# A minibinder for a Sphingobium HPt domain-containing protein

Target, an HPt domain-containing protein from Sphingobium (possibly one domain of it): MSFHYETPLVDQSELAQARAVMGAGMARILGYFREDGARSIRAIEEAFTQGNAAAMVIPAHTLKGESLQFGARRLGGIAESIEQTARRCVEQRLAPSEVGGEVAMLRGCFNETLALLESAAPPSGTPRPPMPGAAGTRPVTFGTAPRTFGRRTG

Starting binder: PRPSRRELKAFFARYAGFEMRPGESSGEALRRLLASLFPDERRRFLRALRAYLDDWRERQRRARQ

Co-folded model of the target and the binder:
Amino acid sequence: MSFHYETPLVDQSELAQARAVMGAGMARILGYFREDGARSIRAIEEAFTQGNAAAMVIPAHTLKGESLQFGARRLGGIAESIEQTARRCVEQRLAPSEVGGEVAMLRGCFNETLALLESAAPPSGTPRPPMPGAAGTRPVTFGTAPRTFGRRTG
Amino acid sequence: PRPSRRELKAFFARYAGFEMRPGESSGEALRRLLASLFPDERRRFLRALRAYLDDWRERQRRARQ
């Protein structure tokens, strides 16, 4: 848990990459993340309160992927650890009590991450609302993000 | 007009963590990427792709004028 603070909130090289690739569209994409990330965190918190490891897996996985799009290494790392522990708890039929500290870190880390990202990509317009069917759920089965977080040219 | 294969490769890698294969066209890569996503992930990806394409087209328009 405390080791997460050794990871920078955002990797500046990856953030610069995201800005270069997405251009002005990044502000709109970041607005989508504000909405979707908050939803994922609420789902993780609810699942934890209910002792329901299975319900934590998809929202933790989703939050990890969304964070890594912007180089948000700390939030992505916390989400990854929650996902991995939740999967293990499902396999072992255990309540996910051991991730309580990490779950408690999510909102603060998310808010700090957004503040930093939004200062780097000021909004250019109103974020589009989520599509009505976007709240539909089914298990996410694709694995850990395939890319490395090292320096990338491109 | 549309973004080049190189431009789309960069967007797919950055946004979705998805790597095009050697010899794979951007159309083939997009189909494979979408097939790997559940409906909610697909919706979020397409929404982001539209934002990217809108900005790309605006950049092309400014470059001509």

All structures and binding changes here are a model's predictions, not experimental observations.

## Binder helices 1 and 3

R43E reverses a charge on binder helix 3, where R43 lies close to the target's like-charged R39. Computationally, the variant binds less well than its parent, the starting design. E43 finds no stable partner on the target. Removing a repulsion might be expected to help, so the contacts do not explain this result.

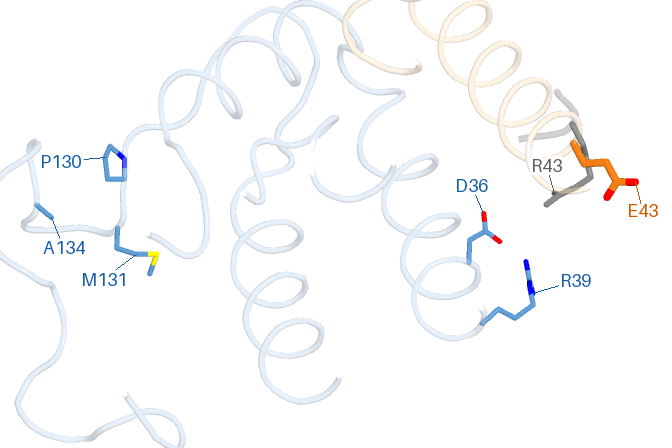
R43E near target D36 and R39, with the old side chain in gray, the new one in orange and target residues in blue. In every panel, a dashed line is a polar contact in that particular model; only those that persist from model to model count as bonds in the text.

A10F enlarges a helix 1 alanine that rests against target V21. The prediction flags a possible loss of affinity. F10 only grazes V21, the binder shifts, and its A48 loses contact with target I29. The ring probably fits poorly where a methyl group sufficed.

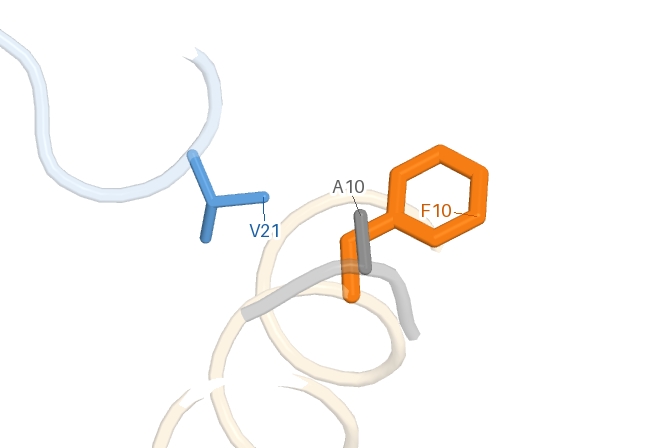
A10F beside target V21.

R47Q+D55H changes two helix 3 residues. R47 lies against target Y32 and forms a salt bridge with D36, while D55 touches target A24 and G25 and hydrogen-bonds to the A24 backbone. Next to the parent, this variant is predicted to bind far worse. The model cannot place it reliably. Losing the salt bridge is a plausible cause, but the two mutations cannot be separated here.

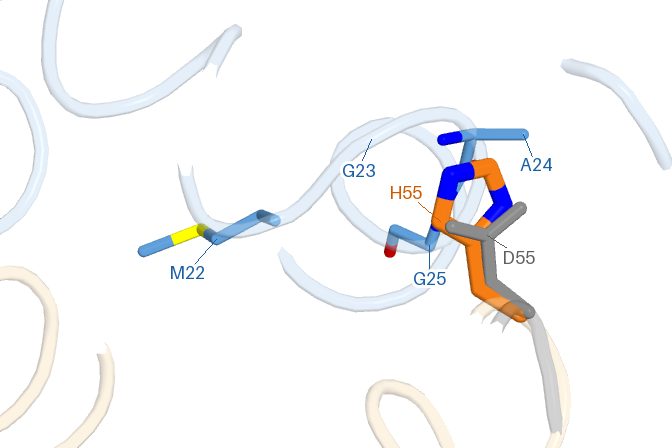
D55H near target A24 and G25, with the variant laid onto the parent's pose.

R47A trims the arginine that contacts target Y32 and D36 to a methyl group. Once it is in the sequence, predicted affinity is much lower. No dependable pose emerges. Alanine offers neither a long chain to lay against the ring nor a charge for the aspartate, and either loss could matter.

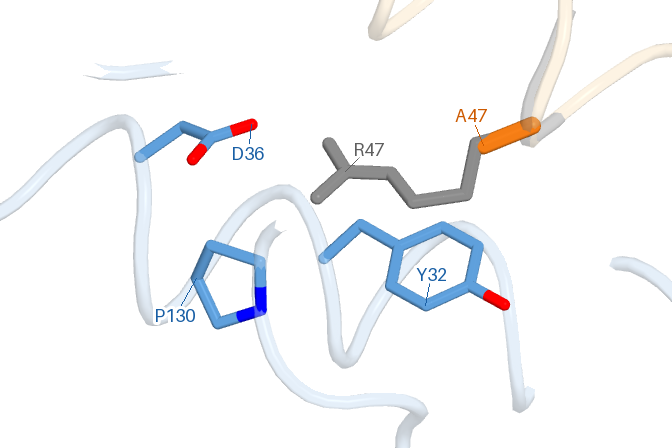
R47A near target Y32 and D36, overlaid on the parent's pose.

E41M puts a hydrophobic side chain in place of a helix 3 glutamate that only brushes target H61. In the model, the variant compares very unfavorably with the parent. Its placement is uncertain, and so faint an original contact does not account for so large a loss.

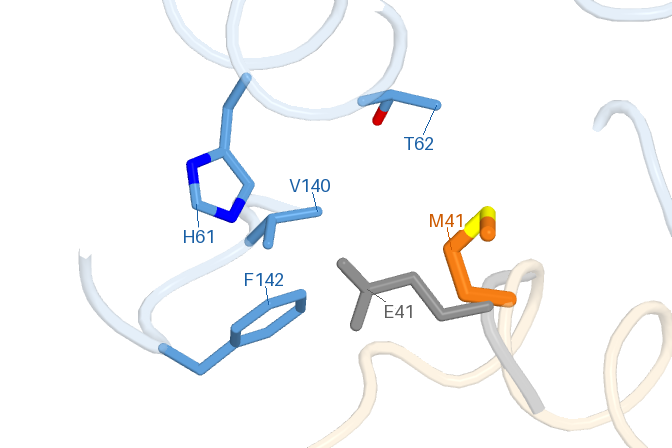
E41M near target H61 and T62, overlaid on the parent's pose.

## The binder loop near target L68

G17R adds a long, charged side chain at a loop position with no lasting target contact. The prediction points to little or no change in affinity. R17 reaches target L68 and the pose shifts, so the new contact may be too minor to matter or offset by the movement. The parent is retained.

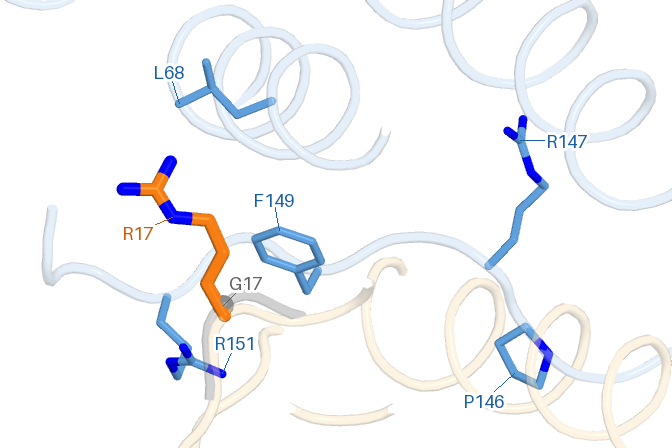
G17R with target L68, P146, R147 and F149.

## Helix 3 along target A24 to D36

A48P replaces a helix 3 alanine that sits against target I29. Relative to the parent, the variant is predicted to bind much more weakly. It has no reliable pose. Proline lacks a backbone amide hydrogen and tends to kink helices, so it probably distorts this part of the binding surface.

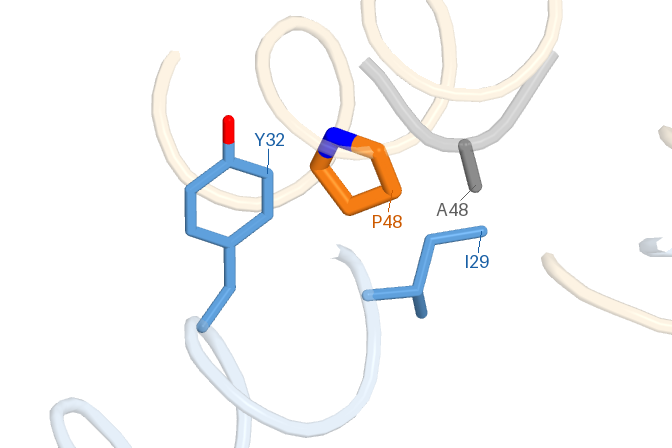
A48P near target I29 and Y32.

R47I substitutes a branched hydrophobe for the arginine that meets target Y32 and D36. With it in place, computed affinity falls sharply. The model again settles on no pose. Together with R47A, this suggests that hydrophobic contact cannot stand in for arginine's reach and charge.

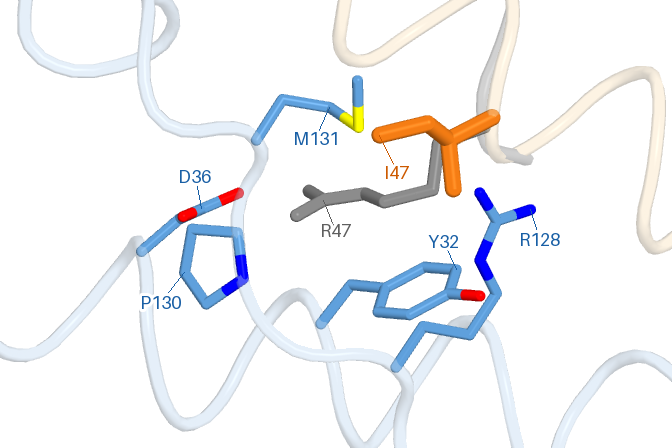
R47I near target Y32 and D36, overlaid on the parent's pose.

D55A removes the carboxylate of a residue that touches target A24 and G25 and hydrogen-bonds to the A24 backbone. Computationally, the variant binds better than the parent. A55 keeps only the A24 contact, the pose shifts, and binder R47 gains a salt bridge with target E35. Holding a charge against this small, uncharged patch may cost more than the hydrogen bond returns. D55A is carried forward as the new parent.

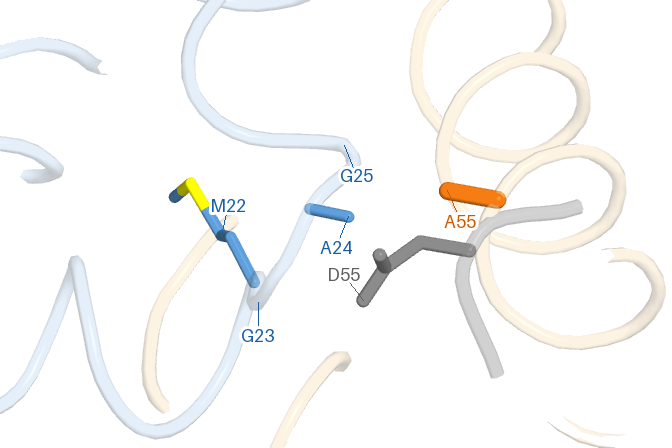
D55A beside target A24 and G25.

E41D+A55I shortens E41, which has no stable target contact in this parent, and enlarges the alanine resting on target A24. The model flags a possible large loss of affinity. The complex cannot be placed with confidence. Isoleucine may crowd A24, but position 41 has already proved sensitive, so either mutation could be responsible.

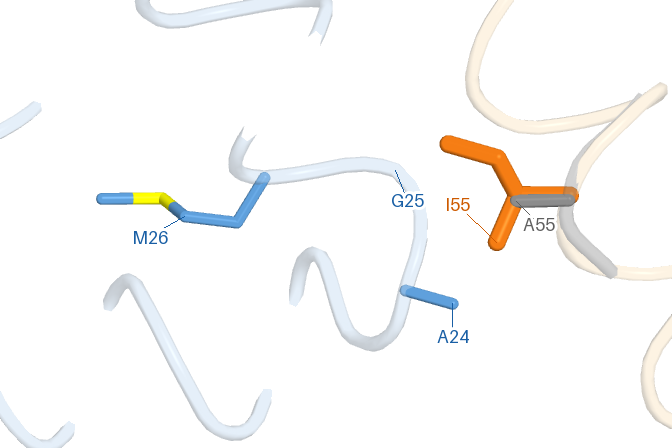
A55I near target A24, G25 and M26, overlaid on the parent's pose.

## The hydrophobic patch at target V21 and M22

F11M+Y52F alters two aromatics: F11 on helix 1 contacts target V21, and Y52 on helix 3 contacts target M22. Next to the parent, the variant is predicted to bind far worse. M11 scarcely reaches V21, and F52 now lies on V21 instead of M22. In the shifted pose, binder A51 gains contact with target I29, but binder R14 loses its hydrogen bond to target Q17 and its packing on Q17 and A18. The original pair probably seats helix 1 better, though neither mutation is tested alone.

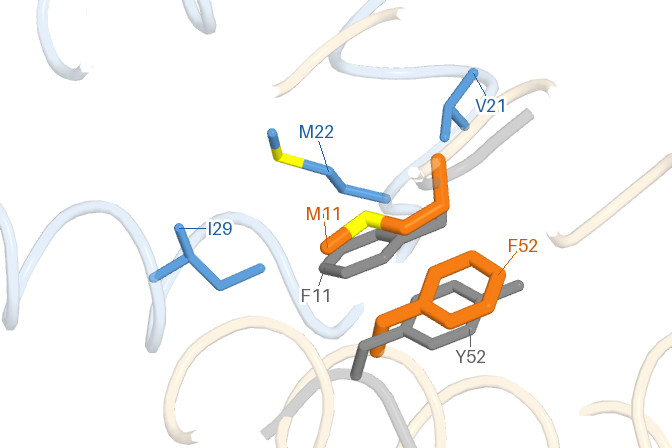
F11M+Y52F around target V21, M22 and I29.

## The polar surface around target D36, T62 and E66

R43E+A48R changes R43, which has no lasting target contact in this parent, and A48, which rests on target I29. Once both mutations are in the sequence, predicted affinity is higher. The pose shifts and E43 remains without a partner, while R48 keeps the I29 contact and forms salt bridges with target D36 and E66. Arginine suits such a site, with an aliphatic stem for the isoleucine and a charged tip for the acids. That is the likely source of the gain, but A48R is never tested alone, so a contribution from E43 remains possible. Both mutations pass into the new parent.

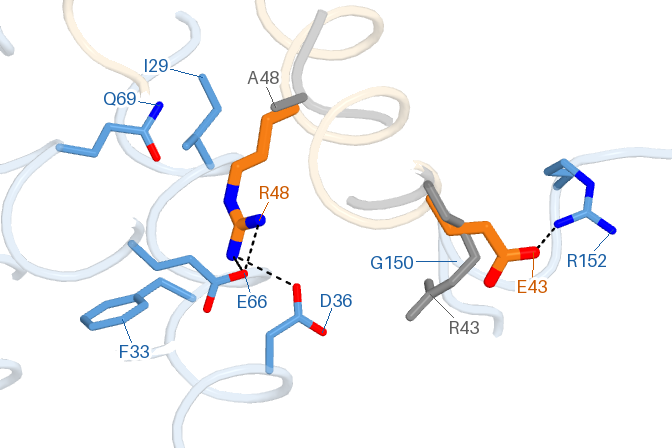
R43E+A48R, with target I29, F33, D36, E66 and Q69.

E41Q+A55K neutralizes E41, which now touches and hydrogen-bonds to target T62, and puts lysine at the position resting on target A24. Computationally, the variant binds far less well than the parent. No trustworthy pose is found. Glutamine may be a poorer partner for T62, or lysine may be too large beside A24; the pair does not tell these apart.

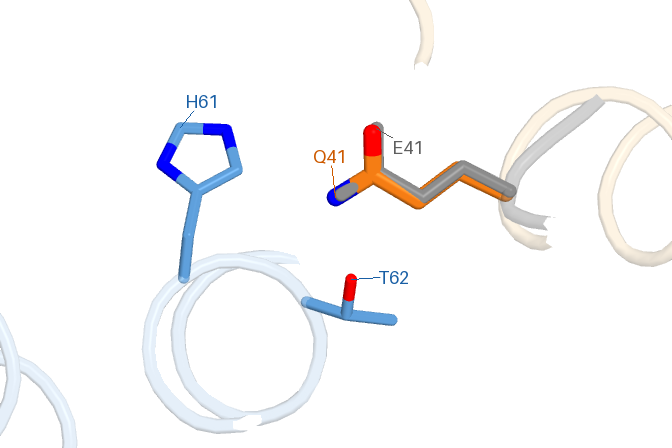
E41Q near target H61 and T62, overlaid on the parent's pose.

## Aromatic and arginine contacts across the interface

F38H changes a loop phenylalanine that lies against target I58 and H61. The prediction flags a possible steep drop in affinity. The binder's position becomes uncertain. Histidine is smaller and more polar, and probably covers this patch less well than a phenyl ring.

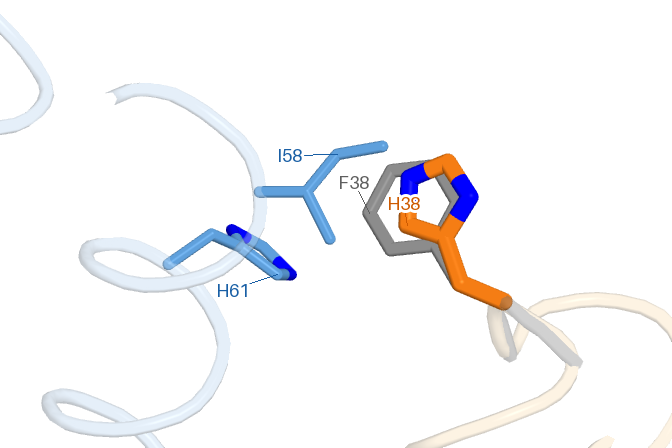
F38H near target I58 and H61, overlaid on the parent's pose.

R47L+Y52W replaces the arginine on target Y32 and D36 and enlarges the aromatic on target M22. Compared with the parent, the variant is expected to bind much worse. The model gives no reliable arrangement. The loss matches the other replacements of R47, so it says little about tryptophan at position 52.

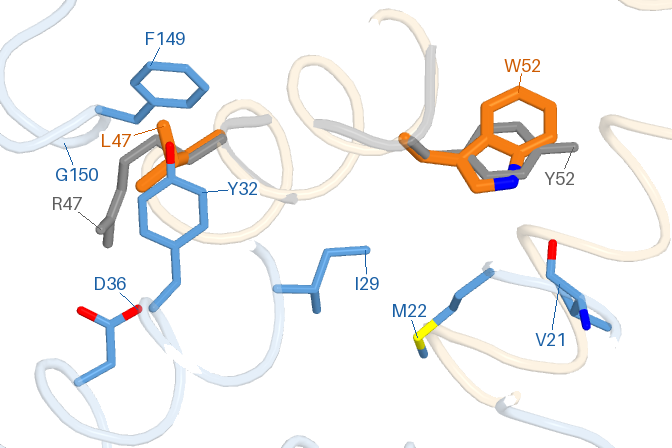
R47L+Y52W near target M22, Y32 and D36, overlaid on the parent's pose.

R48E+Y52F reverses the charge of the residue contacting target I29, D36 and E66, and removes the hydroxyl from the tyrosine on target M22. With both in place, modelled affinity is far lower. No convincing pose results. A glutamate facing the target's acids would probably be repelled, although Y52F may also contribute.

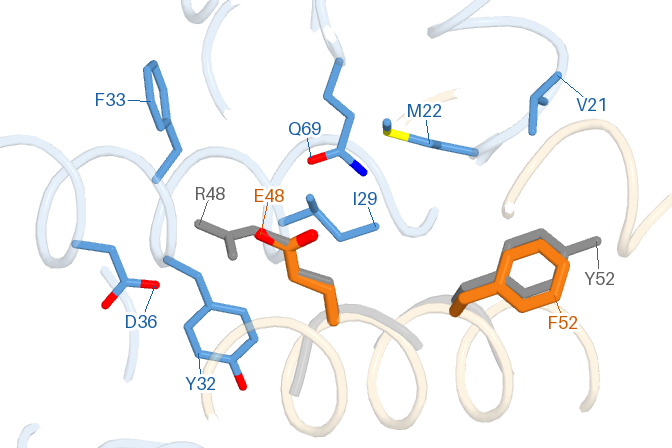
R48E+Y52F near target M22, I29 and D36, overlaid on the parent's pose.

## What the target wants

The best design is R43E+A48R+D55A. It is predicted to bind far better than the starting design, and its interface is modelled with confidence.

Its sequence: PRPSRRELKAFFARYAGFEMRPGESSGEALRRLLASLFPDERERFLRRLRAYLDAWRERQRRARQ

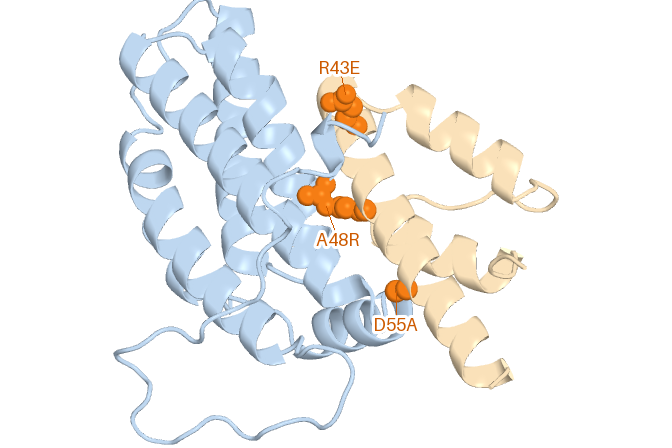
The final complex, with the target in pale blue, the binder in pale orange and side chains that differ from the start as orange spheres.

The predictions favor long, positive side chains on binder helix 3 facing the target's acids. R47 contacts target Y32 and D36, and every variant replacing it fares far worse. R48 spans target I29, D36 and E66. Binder R44, never mutated, also pairs with E66 and hydrogen-bonds to target S40 and the D36 backbone.

Around this charged center, the models favor keeping the aromatics: binder F38 on target I58 and H61, F11 on V21 and Y52 on M22, though only F38 is tested alone. Binder R14, also never mutated, hydrogen-bonds to the backbone of target L68 and Q69. Glutamate is preferred at position 41, near target T62. Alanine does better than phenylalanine at position 10, against target V21, and better than aspartate at position 55, against target A24.

The predictions argue against losing R47 or E41, a polar ring at 38, bulk at 10 and proline at 48. An acid at 48 and large residues at 55 also look unfavorable, but that evidence comes only from paired mutations.